Interviewer: The target is Tetracyclin repressor-like C-terminal group 31 domain-containing protein, from Micromonosporaceae: MLDRWLSTGRARTLARYACLLEAVHRPELRPILDHGTVLRVQARDLLARAGAPDPRRQGDQFVAFVDGLLFDRLVGAGALSAPPAGSAESRADLRSAVRTLLRAFTGG

The starting antibody Fv is: VH: QVQLVQSGAEVKKPGSSVKVSCKASGGDSDIYVFHWVRQAPGQGLEWMGGILLILGTTDYNQRFKGRVTITADESTSTAYMELSSLRSEDTAVYYCARQDQNVPINELKEYWGQGTLVTVSS VL: DIVMTQTPLSLSVTPGQPASISCRSSQSVLDSDGNALLHWYLQKPGQSPQLLIYFLSNRASGVPDRFSGSGSGTDFTLKISRVEAEDVGVYYCMQALGGLDTFGQGTKLEIK

This is the structural model for those sequences.
């Protein structure tokens, strides 16, 4: 799933980040910052099922960390050093990163 | 498109155990939960428990604590539910369901298996 | 344990008329932003359950816009603006707070 944001969804993902940065200066773009999005509610539920002690805050943090990882892979140092988007190696690497992150929130 | 296929119907004696499998095919989510839900004849739905596949963490309905074990094999996308010390009131259809986080699509997706009839009779 | 109580348990509706099903939780299933970890399911005769509404008011893929969910605190409502013959079945609410899911008893919807 996450690897598709970097491969088949690359252009849309880049557009999303460009819009988020632009929304700082253009309030009409504010709906992009929807705080009640299904994604955030899902992440909070995910962290609760993972056994995290503060699932609301840690779900929001999980989303932020995943965004940071994707941003780095698209335009940061990770774009130069990470496995090619769409490859089996990239999918395995992203899954491993997600597992590590979830374990960190659960003390495991 | 995810498709869930469950193992076939079983007839069991009281005191024995049953293990039902649920194999998912298709889909590309990295983060999903399998749920097990049962339905006794003419009755409503009863949640038994679930497993977050990526970590293997489980949650169980207290009514089944000690009798139900939920496991999964991430490499084959298969979840298992084992119910021990079977009783006649455990006669039911047992469903698996898979709930996916659909990042980047801001949408919750959930898929259900066809159900597995487990009959407990002496 | 959170107990989910549905009313009515049975409902008979003339096609084209609205229907309303209530679900009450024994304690709040809202997060601090007011989002409810509450889902609605439909089980049509002879079929597996299917997700209808998730997180209070979001329609699952392929669900017609005549279905809507609402509520707050401990009181939740599923509305069907115009009942059609294909809507026959048993409707369940379900809460998912804390990773421990609980279904209501079900509401059987029939066509008059």
């Amino acid at each position: 799933m996450l690897d598709r944001w970097l491969s088949t969804g690359r252009a849309r993902t880049l557009a999303r980040y460009a819009c988020l940065l632009e929304a700082v200066h253009r309030p009409e773009l504010r709906p992009i910052l929807d705080h009640g999005t299904v994604l955030r509610v899902q992440a909070r539920d995910l962290l609760a099922r993972a056994g995290a002690p503060d699932p609301r805050r840690q779900g929001d943090q999980f989303v932020a960390f995943v965004d940071g990882l994707l941003f780095d892979r698209l335009v940061g140092a990770g774009a130069l050093s990470a496995p090619p988007a769409g490859s089996a190696e990239s999918r395995a690497d992203l899954r491993s990163a997600v597992r590590t992150l979830l374990r960190a929130f659960t003390g495991g | 498109q995810v498709q869930l296929v469950q193992s076939g119907a079983e007839v069991k004696k009281p005191g024995s155990s049953v293990k039902v499998s649920c194999k998912a095919s298709g889909g590309d989510s990295d983060i999903y939960v399998f749920h097990w839900v049962r339905q006794a004849p003419g009755q409503g739905l009863e949640w038994m428990g679930g497993i977050l596949l990526i970590l293997g963490t489980t949650d169980y309905n207290q009514r089944f604590k000690g009798r139900v074990t939920i496991t999964a094999d991430e490499s084959t996308s298969t979840a298992y539910m084992e119910l021990s010390s079977l009783r006649s009131e455990d006669t039911a259809v047992y469903y698996c369901a898979r709930q996916d986080q659909n990042v980047p699509i801001n949408e919750l997706k959930e898929y259900w298996g066809q159900g597995t009839l487990v009959t407990v009779s002496s | 344990d959170i107990v989910m109580t549905q009313t009515p348990l049975s409902l008979s509706v003339t096609p084209g008329q609205p229907a309303s099903i209530s679900c009450r939780s024994s304690q709040s299933v809202l997060d601090s932003d007011g989002n409810a970890l509450l889902h609605w399911y439909l089980q049509k005769p002879g079929q597996s359950p299917q997700l209808l509404i998730y997180f209070l008011s979001n329609r699952a893929s392929g669900v017609p816009d005549r279905f809507s969910g609402s509520g707050s605190g401990t009181d939740f409502t599923l509305k069907i603006s115009r009942v059609e013959a294909e809507d026959v079945g048993v409707y369940y609410c379900m809460q998912a707070l804390g990773g421990l899911d609980t279904f209501g008893q079900g509401t059987k919807l029939e066509i008059k």

Designer: All structures and outcomes here are computed predictions, with nothing measured in a lab.

Interviewer: Numbering sequentially along each chain, suppose we change heavy-chain proline 104 to methionine. The proline rests against target Trp5. Would that be an upgrade for binding?

Designer: Yes, a predicted upgrade, and it becomes the running best. Methionine keeps target Trp5 and adds Leu2, His35, Val66 and Leu70. Its longer, flexible side chain probably fills a largely hydrophobic pocket beyond proline's reach.

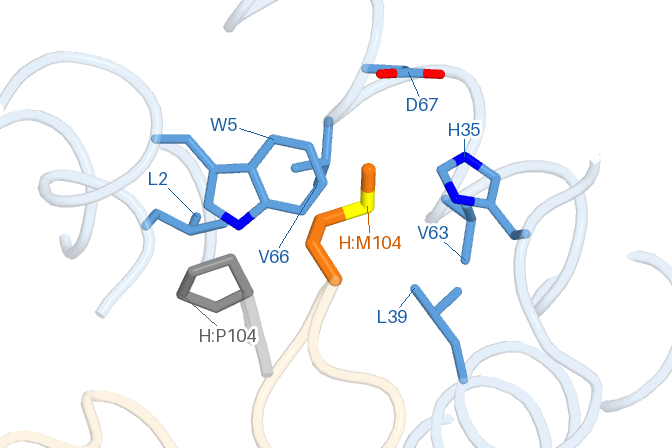
Heavy-chain proline 104 to methionine, old side chain gray and new orange, with target residues including Leu2, Trp5 and Val66 in blue. Here and below, any dashes link polar atoms that lie close in one sampled model; a bond that most other predictions lack is treated as absent in the text.

Interviewer: What's the verdict on light-chain phenylalanine 55 to tyrosine? That ring covers target Val38, Val41 and Gln42.

Designer: Indifferent: no real change is predicted, so phenylalanine stays. Tyrosine covers the same residues, and its hydroxyl appears to add little.

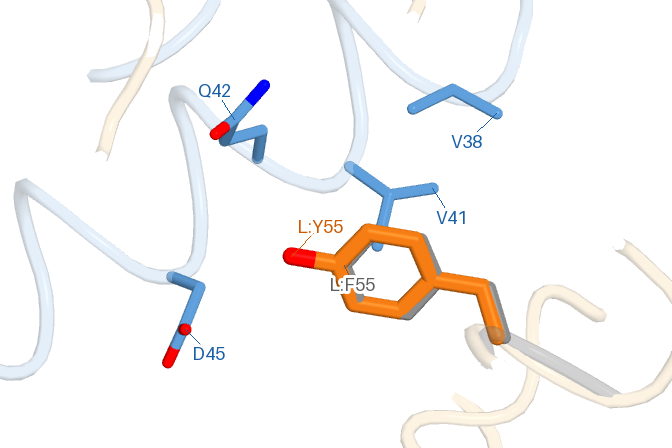
Light-chain phenylalanine 55 to tyrosine, with target Val38, Val41 and Gln42.

Interviewer: Heavy-chain Gln101 hydrogen-bonds to target Asp45 and touches Leu46. Should I expect glutamine 101 to phenylalanine to boost binding?

Designer: Yes, a boost is predicted, and the mutation carries forward. The ring lies against target Gln42, Asp45 and Leu46. Broader packing along this helix seems to outweigh the lost hydrogen bond.

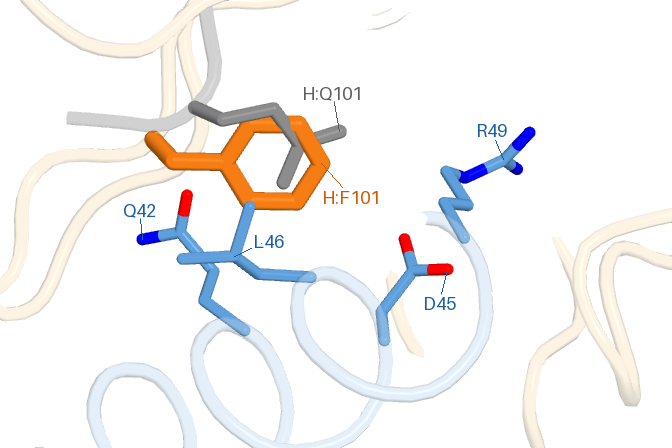
Heavy-chain glutamine 101 to phenylalanine, with target Gln42, Asp45 and Leu46.

Interviewer: Suppose we pair heavy-chain asparagine 106 to serine with light-chain tyrosine 54 to aspartate. Both originals touch target Val38, and the asparagine hydrogen-bonds to the backbone there and at Leu39. An upgrade?

Designer: No, more of a wash in the prediction, so neither is kept. Those bonds go and the aspartate finds no steady partner, but serine still touches target Val38 and makes a backbone hydrogen bond to Gln42, which may compensate.

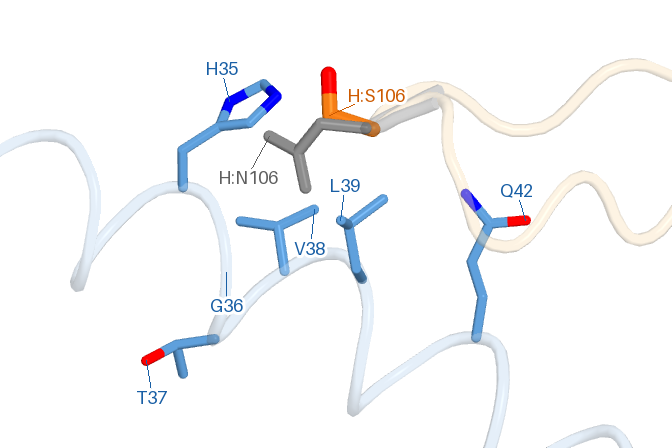
Heavy-chain asparagine 106 to serine, with target Val38, Leu39 and Gln42.

Interviewer: What's the verdict on light-chain aspartate 31 to glutamate plus light-chain tyrosine 54 to asparagine? The aspartate forms a salt bridge with target Arg44, and the tyrosine meets Val38.

Designer: Predicted binding hardly moves, and the running best stands. Glutamate reaches both target Arg44 and Arg56, while asparagine lets go of Val38. These changes may cancel, or both may matter little.

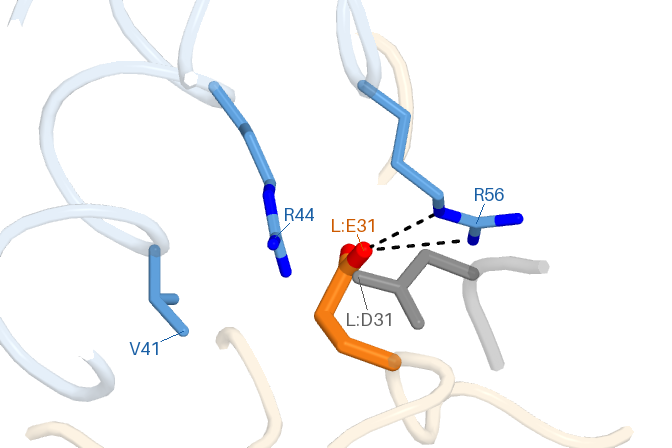
Light-chain aspartate 31 to glutamate, with target Arg44 and Arg56.

Interviewer: Heavy-chain Leu55 sits among target Ala50, Leu102 and Arg103. Should I expect a boost from leucine 55 to tyrosine?

Designer: No, expect a steep decline, so leucine stays. Tyrosine leaves those neighbors to touch and hydrogen-bond with target Thr106. The ring is probably too bulky for leucine's niche.

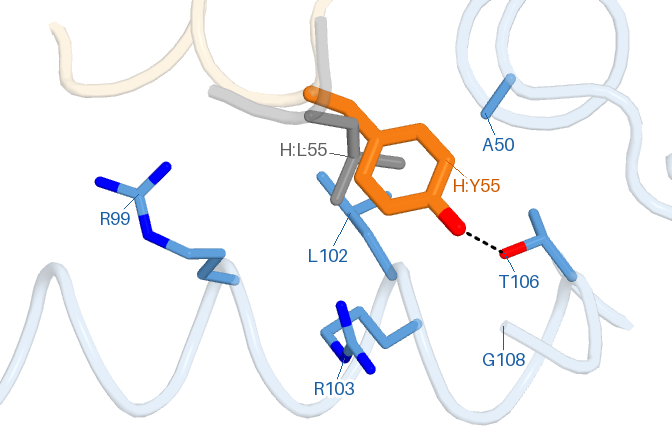
Heavy-chain leucine 55 to tyrosine, with target Ala50, Leu102 and Thr106.

Interviewer: Heavy-chain Met104 now touches target Trp5 and Leu70. Would methionine 104 to phenylalanine be an upgrade?

Designer: No, it is predicted to come out about even, and methionine remains. The ring adds target Leu2, Val66 and Asp67, but heavy-chain Ile31 loses target Phe62. The pocket seems to accept either large hydrophobic residue.

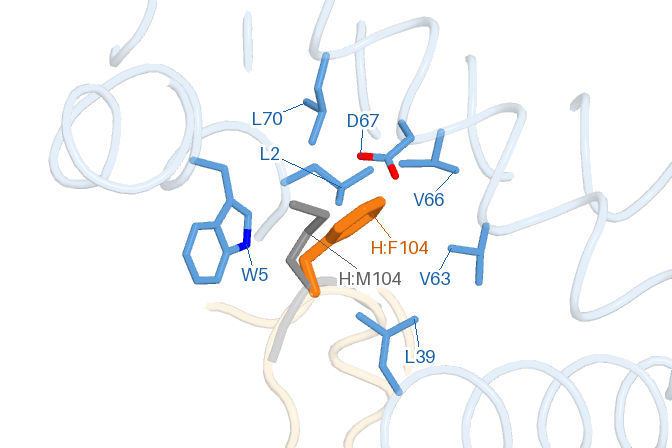
Heavy-chain methionine 104 to phenylalanine, with target Trp5, Val66 and Leu70.

Interviewer: What's the verdict on heavy-chain aspartate 30 to serine? The aspartate pairs with target Arg95 and hydrogen-bonds to the Met1 backbone.

Designer: Unfavorable: weaker predicted binding, so it is dropped. Serine only grazes those residues, probably because it is shorter and lacks the charge that attracts arginine.

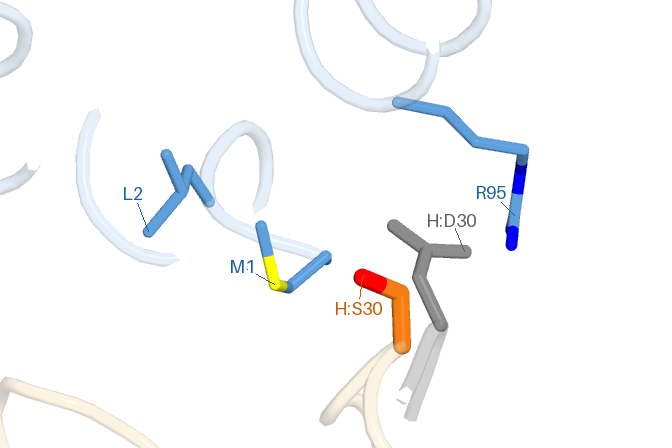
Heavy-chain aspartate 30 to serine, with target Met1, Leu2 and Arg95.

Interviewer: Heavy-chain Thr57 touches target Ala50. Should threonine 57 to phenylalanine boost binding?

Designer: No, a decline is predicted, and threonine stays. The ring keeps target Ala50 and adds Thr106, but heavy-chain Leu55 loses its own contact with that alanine. The added bulk may crowd a useful neighbor.

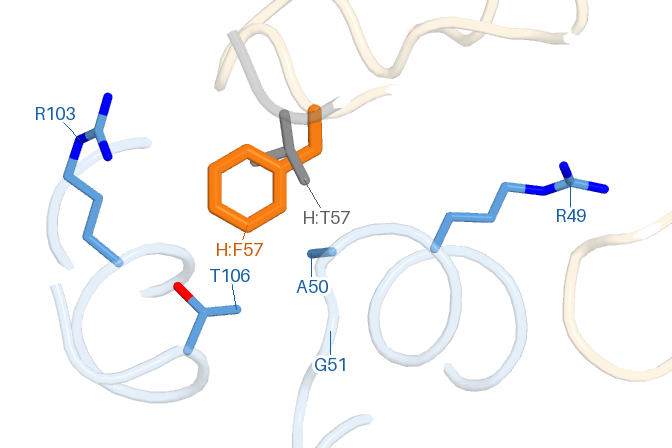
Heavy-chain threonine 57 to phenylalanine, with target Ala50 and Thr106.

Interviewer: Suppose a step combines heavy-chain isoleucine 105 to tyrosine with light-chain tyrosine 54 to asparagine. The originals touch target Trp5 and Val38, respectively. An upgrade?

Designer: No, a computed wash, and neither carries forward. The new tyrosine extends from target Trp5 to Arg12 and Arg16, while the asparagine makes no lasting contact. Gains and losses may offset each other.

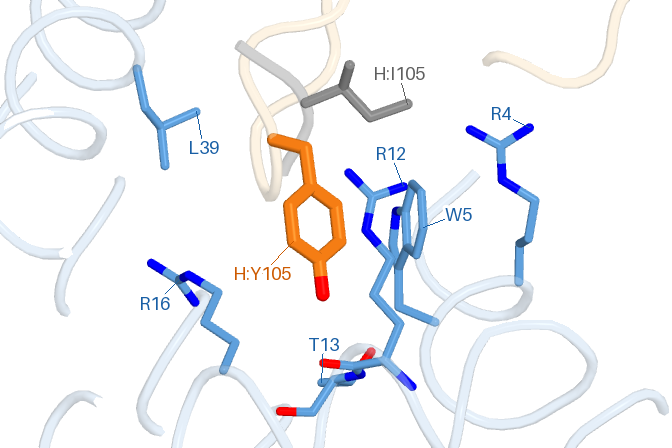
Heavy-chain isoleucine 105 to tyrosine, with target Trp5, Arg12 and Arg16.

Interviewer: What's the verdict on heavy-chain leucine 52 to isoleucine with heavy-chain valine 103 to leucine? The original leucine meets target Leu46 and Ala50, and the valine meets Phe62 and Val66.

Designer: Favorable: stronger predicted binding, and both join the running best. Those contacts persist, with isoleucine adding target Arg49 and leucine adding target Leu2 and Val98. Fuller hydrophobic packing is a plausible cause, though neither mutation can be credited alone.

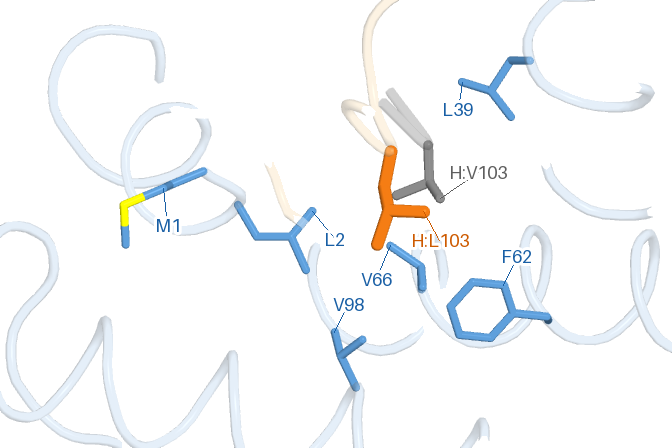
Heavy-chain valine 103 to leucine, with target Leu2, Phe62, Val66 and Val98.

Interviewer: Should I expect a boost from heavy-chain isoleucine 105 to valine plus light-chain phenylalanine 55 to glycine? The isoleucine touches target Trp5, and the ring covers Val38, Val41 and Gln42.

Designer: No, expect a decline, so both are discarded. Valine still reaches target Trp5, but glycine has no side chain to replace the ring. That loss is the likelier cause, although this step doesn't separate the two.

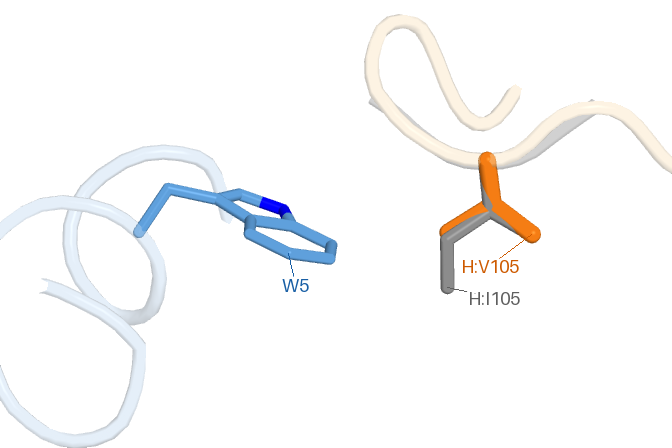
Heavy-chain isoleucine 105 to valine, with target Trp5.

Interviewer: Light-chain Ser32 just brushes target Arg56. Would serine 32 to aspartate be an upgrade?

Designer: No, modelled binding is about the same, and serine stays. Aspartate also only skims the arginine. A nearby opposite charge apparently adds little without a steady salt bridge.

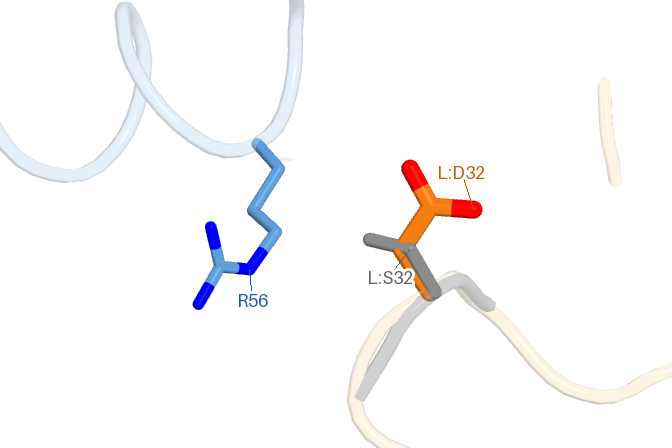
Light-chain serine 32 to aspartate, with target Arg56.

Interviewer: What's the verdict on heavy-chain leucine 103 to tryptophan? The leucine nestles among target Leu2, Phe62, Val66 and Val98.

Designer: Indifferent by prediction, so leucine remains. Tryptophan trades target Val98 for Leu39, Val63 and a backbone hydrogen bond to Trp5, while heavy-chain Met104 loses target Leu70. The pocket seems to accommodate the bulk without net benefit.

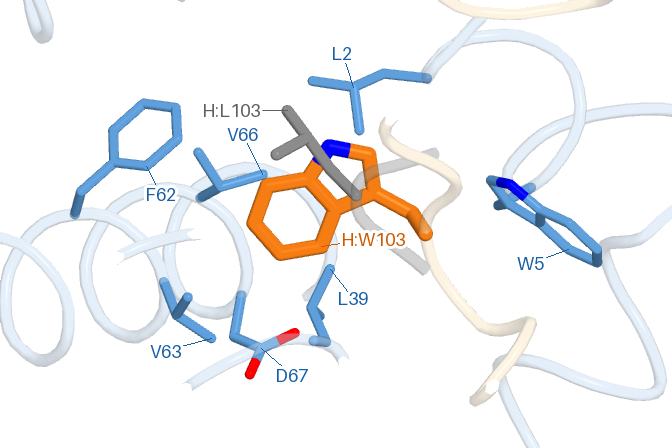
Heavy-chain leucine 103 to tryptophan, with target Leu39, Phe62 and Val63.

Interviewer: Heavy-chain Asn102 lightly brushes target Met1, Trp5 and Leu39, while heavy-chain Asn106 touches target Gly36 and bonds to the Val38 and Leu39 backbone. Should asparagine 102 to glutamine plus asparagine 106 to histidine boost binding?

Designer: No, a decline is predicted, and neither is kept. Glutamine hydrogen-bonds to target Arg4, while histidine abandons the backbone for target His35. Serine lost those same bonds in an earlier pair with no net cost, so histidine's bulk or the glutamine may be responsible.

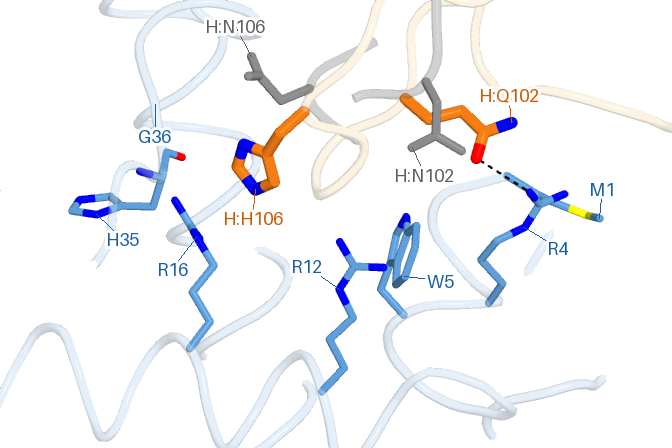
Heavy-chain asparagine 102 to glutamine and asparagine 106 to histidine, with target Arg4, Trp5 and His35.

Interviewer: Which design comes out best overall?

Designer: The one with heavy-chain proline 104 to methionine, glutamine 101 to phenylalanine, leucine 52 to isoleucine and valine 103 to leucine. Its interface is confidently modelled, and its predicted binding is far better than the start's: VH: QVQLVQSGAEVKKPGSSVKVSCKASGGDSDIYVFHWVRQAPGQGLEWMGGIILILGTTDYNQRFKGRVTITADESTSTAYMELSSLRSEDTAVYYCARQDFNLMINELKEYWGQGTLVTVSS VL: DIVMTQTPLSLSVTPGQPASISCRSSQSVLDSDGNALLHWYLQKPGQSPQLLIYFLSNRASGVPDRFSGSGSGTDFTLKISRVEAEDVGVYYCMQALGGLDTFGQGTKLEIK

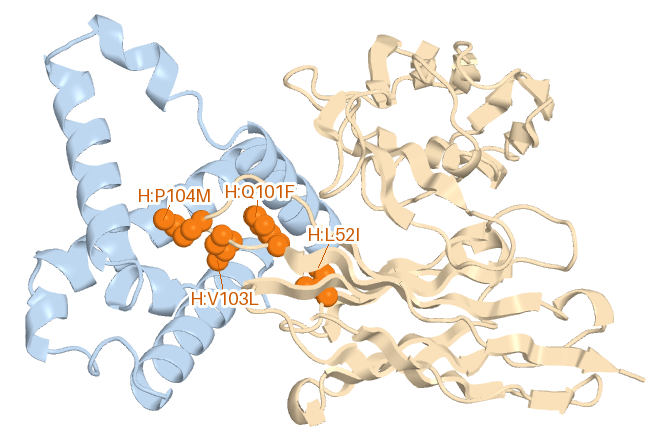
The whole final complex, target pale blue and binder pale orange, with side chains that differ from the start as orange spheres.

Interviewer: What does this target want from a binder?

Designer: The predictions favor sizable hydrophobic side chains in the third heavy-chain binding loop. That means phenylalanine at 101 against target Gln42 and Leu46, leucine or tryptophan at 103 against target Phe62 and Val66, and methionine or phenylalanine at 104 against target Trp5 and Leu70. Growing beyond leucine and methionine brings no clear gain.

Around that core, they favor aliphatic residues at heavy-chain 52 and 55, near target Ala50 and Leu102, and an aromatic ring at light-chain 55 over target Val38 and Val41. Aspartate is preferred to serine at heavy-chain 30. Acidic light-chain residues meet target Arg44, Arg49 and Arg56, though another acid at light-chain 32 adds little.

Above all, the predictions argue against tyrosine at heavy-chain 55, and also against phenylalanine at heavy-chain 57. With less certainty, since these came in pairs, they disfavor removing the light-chain 55 ring or enlarging heavy-chain 102 and 106.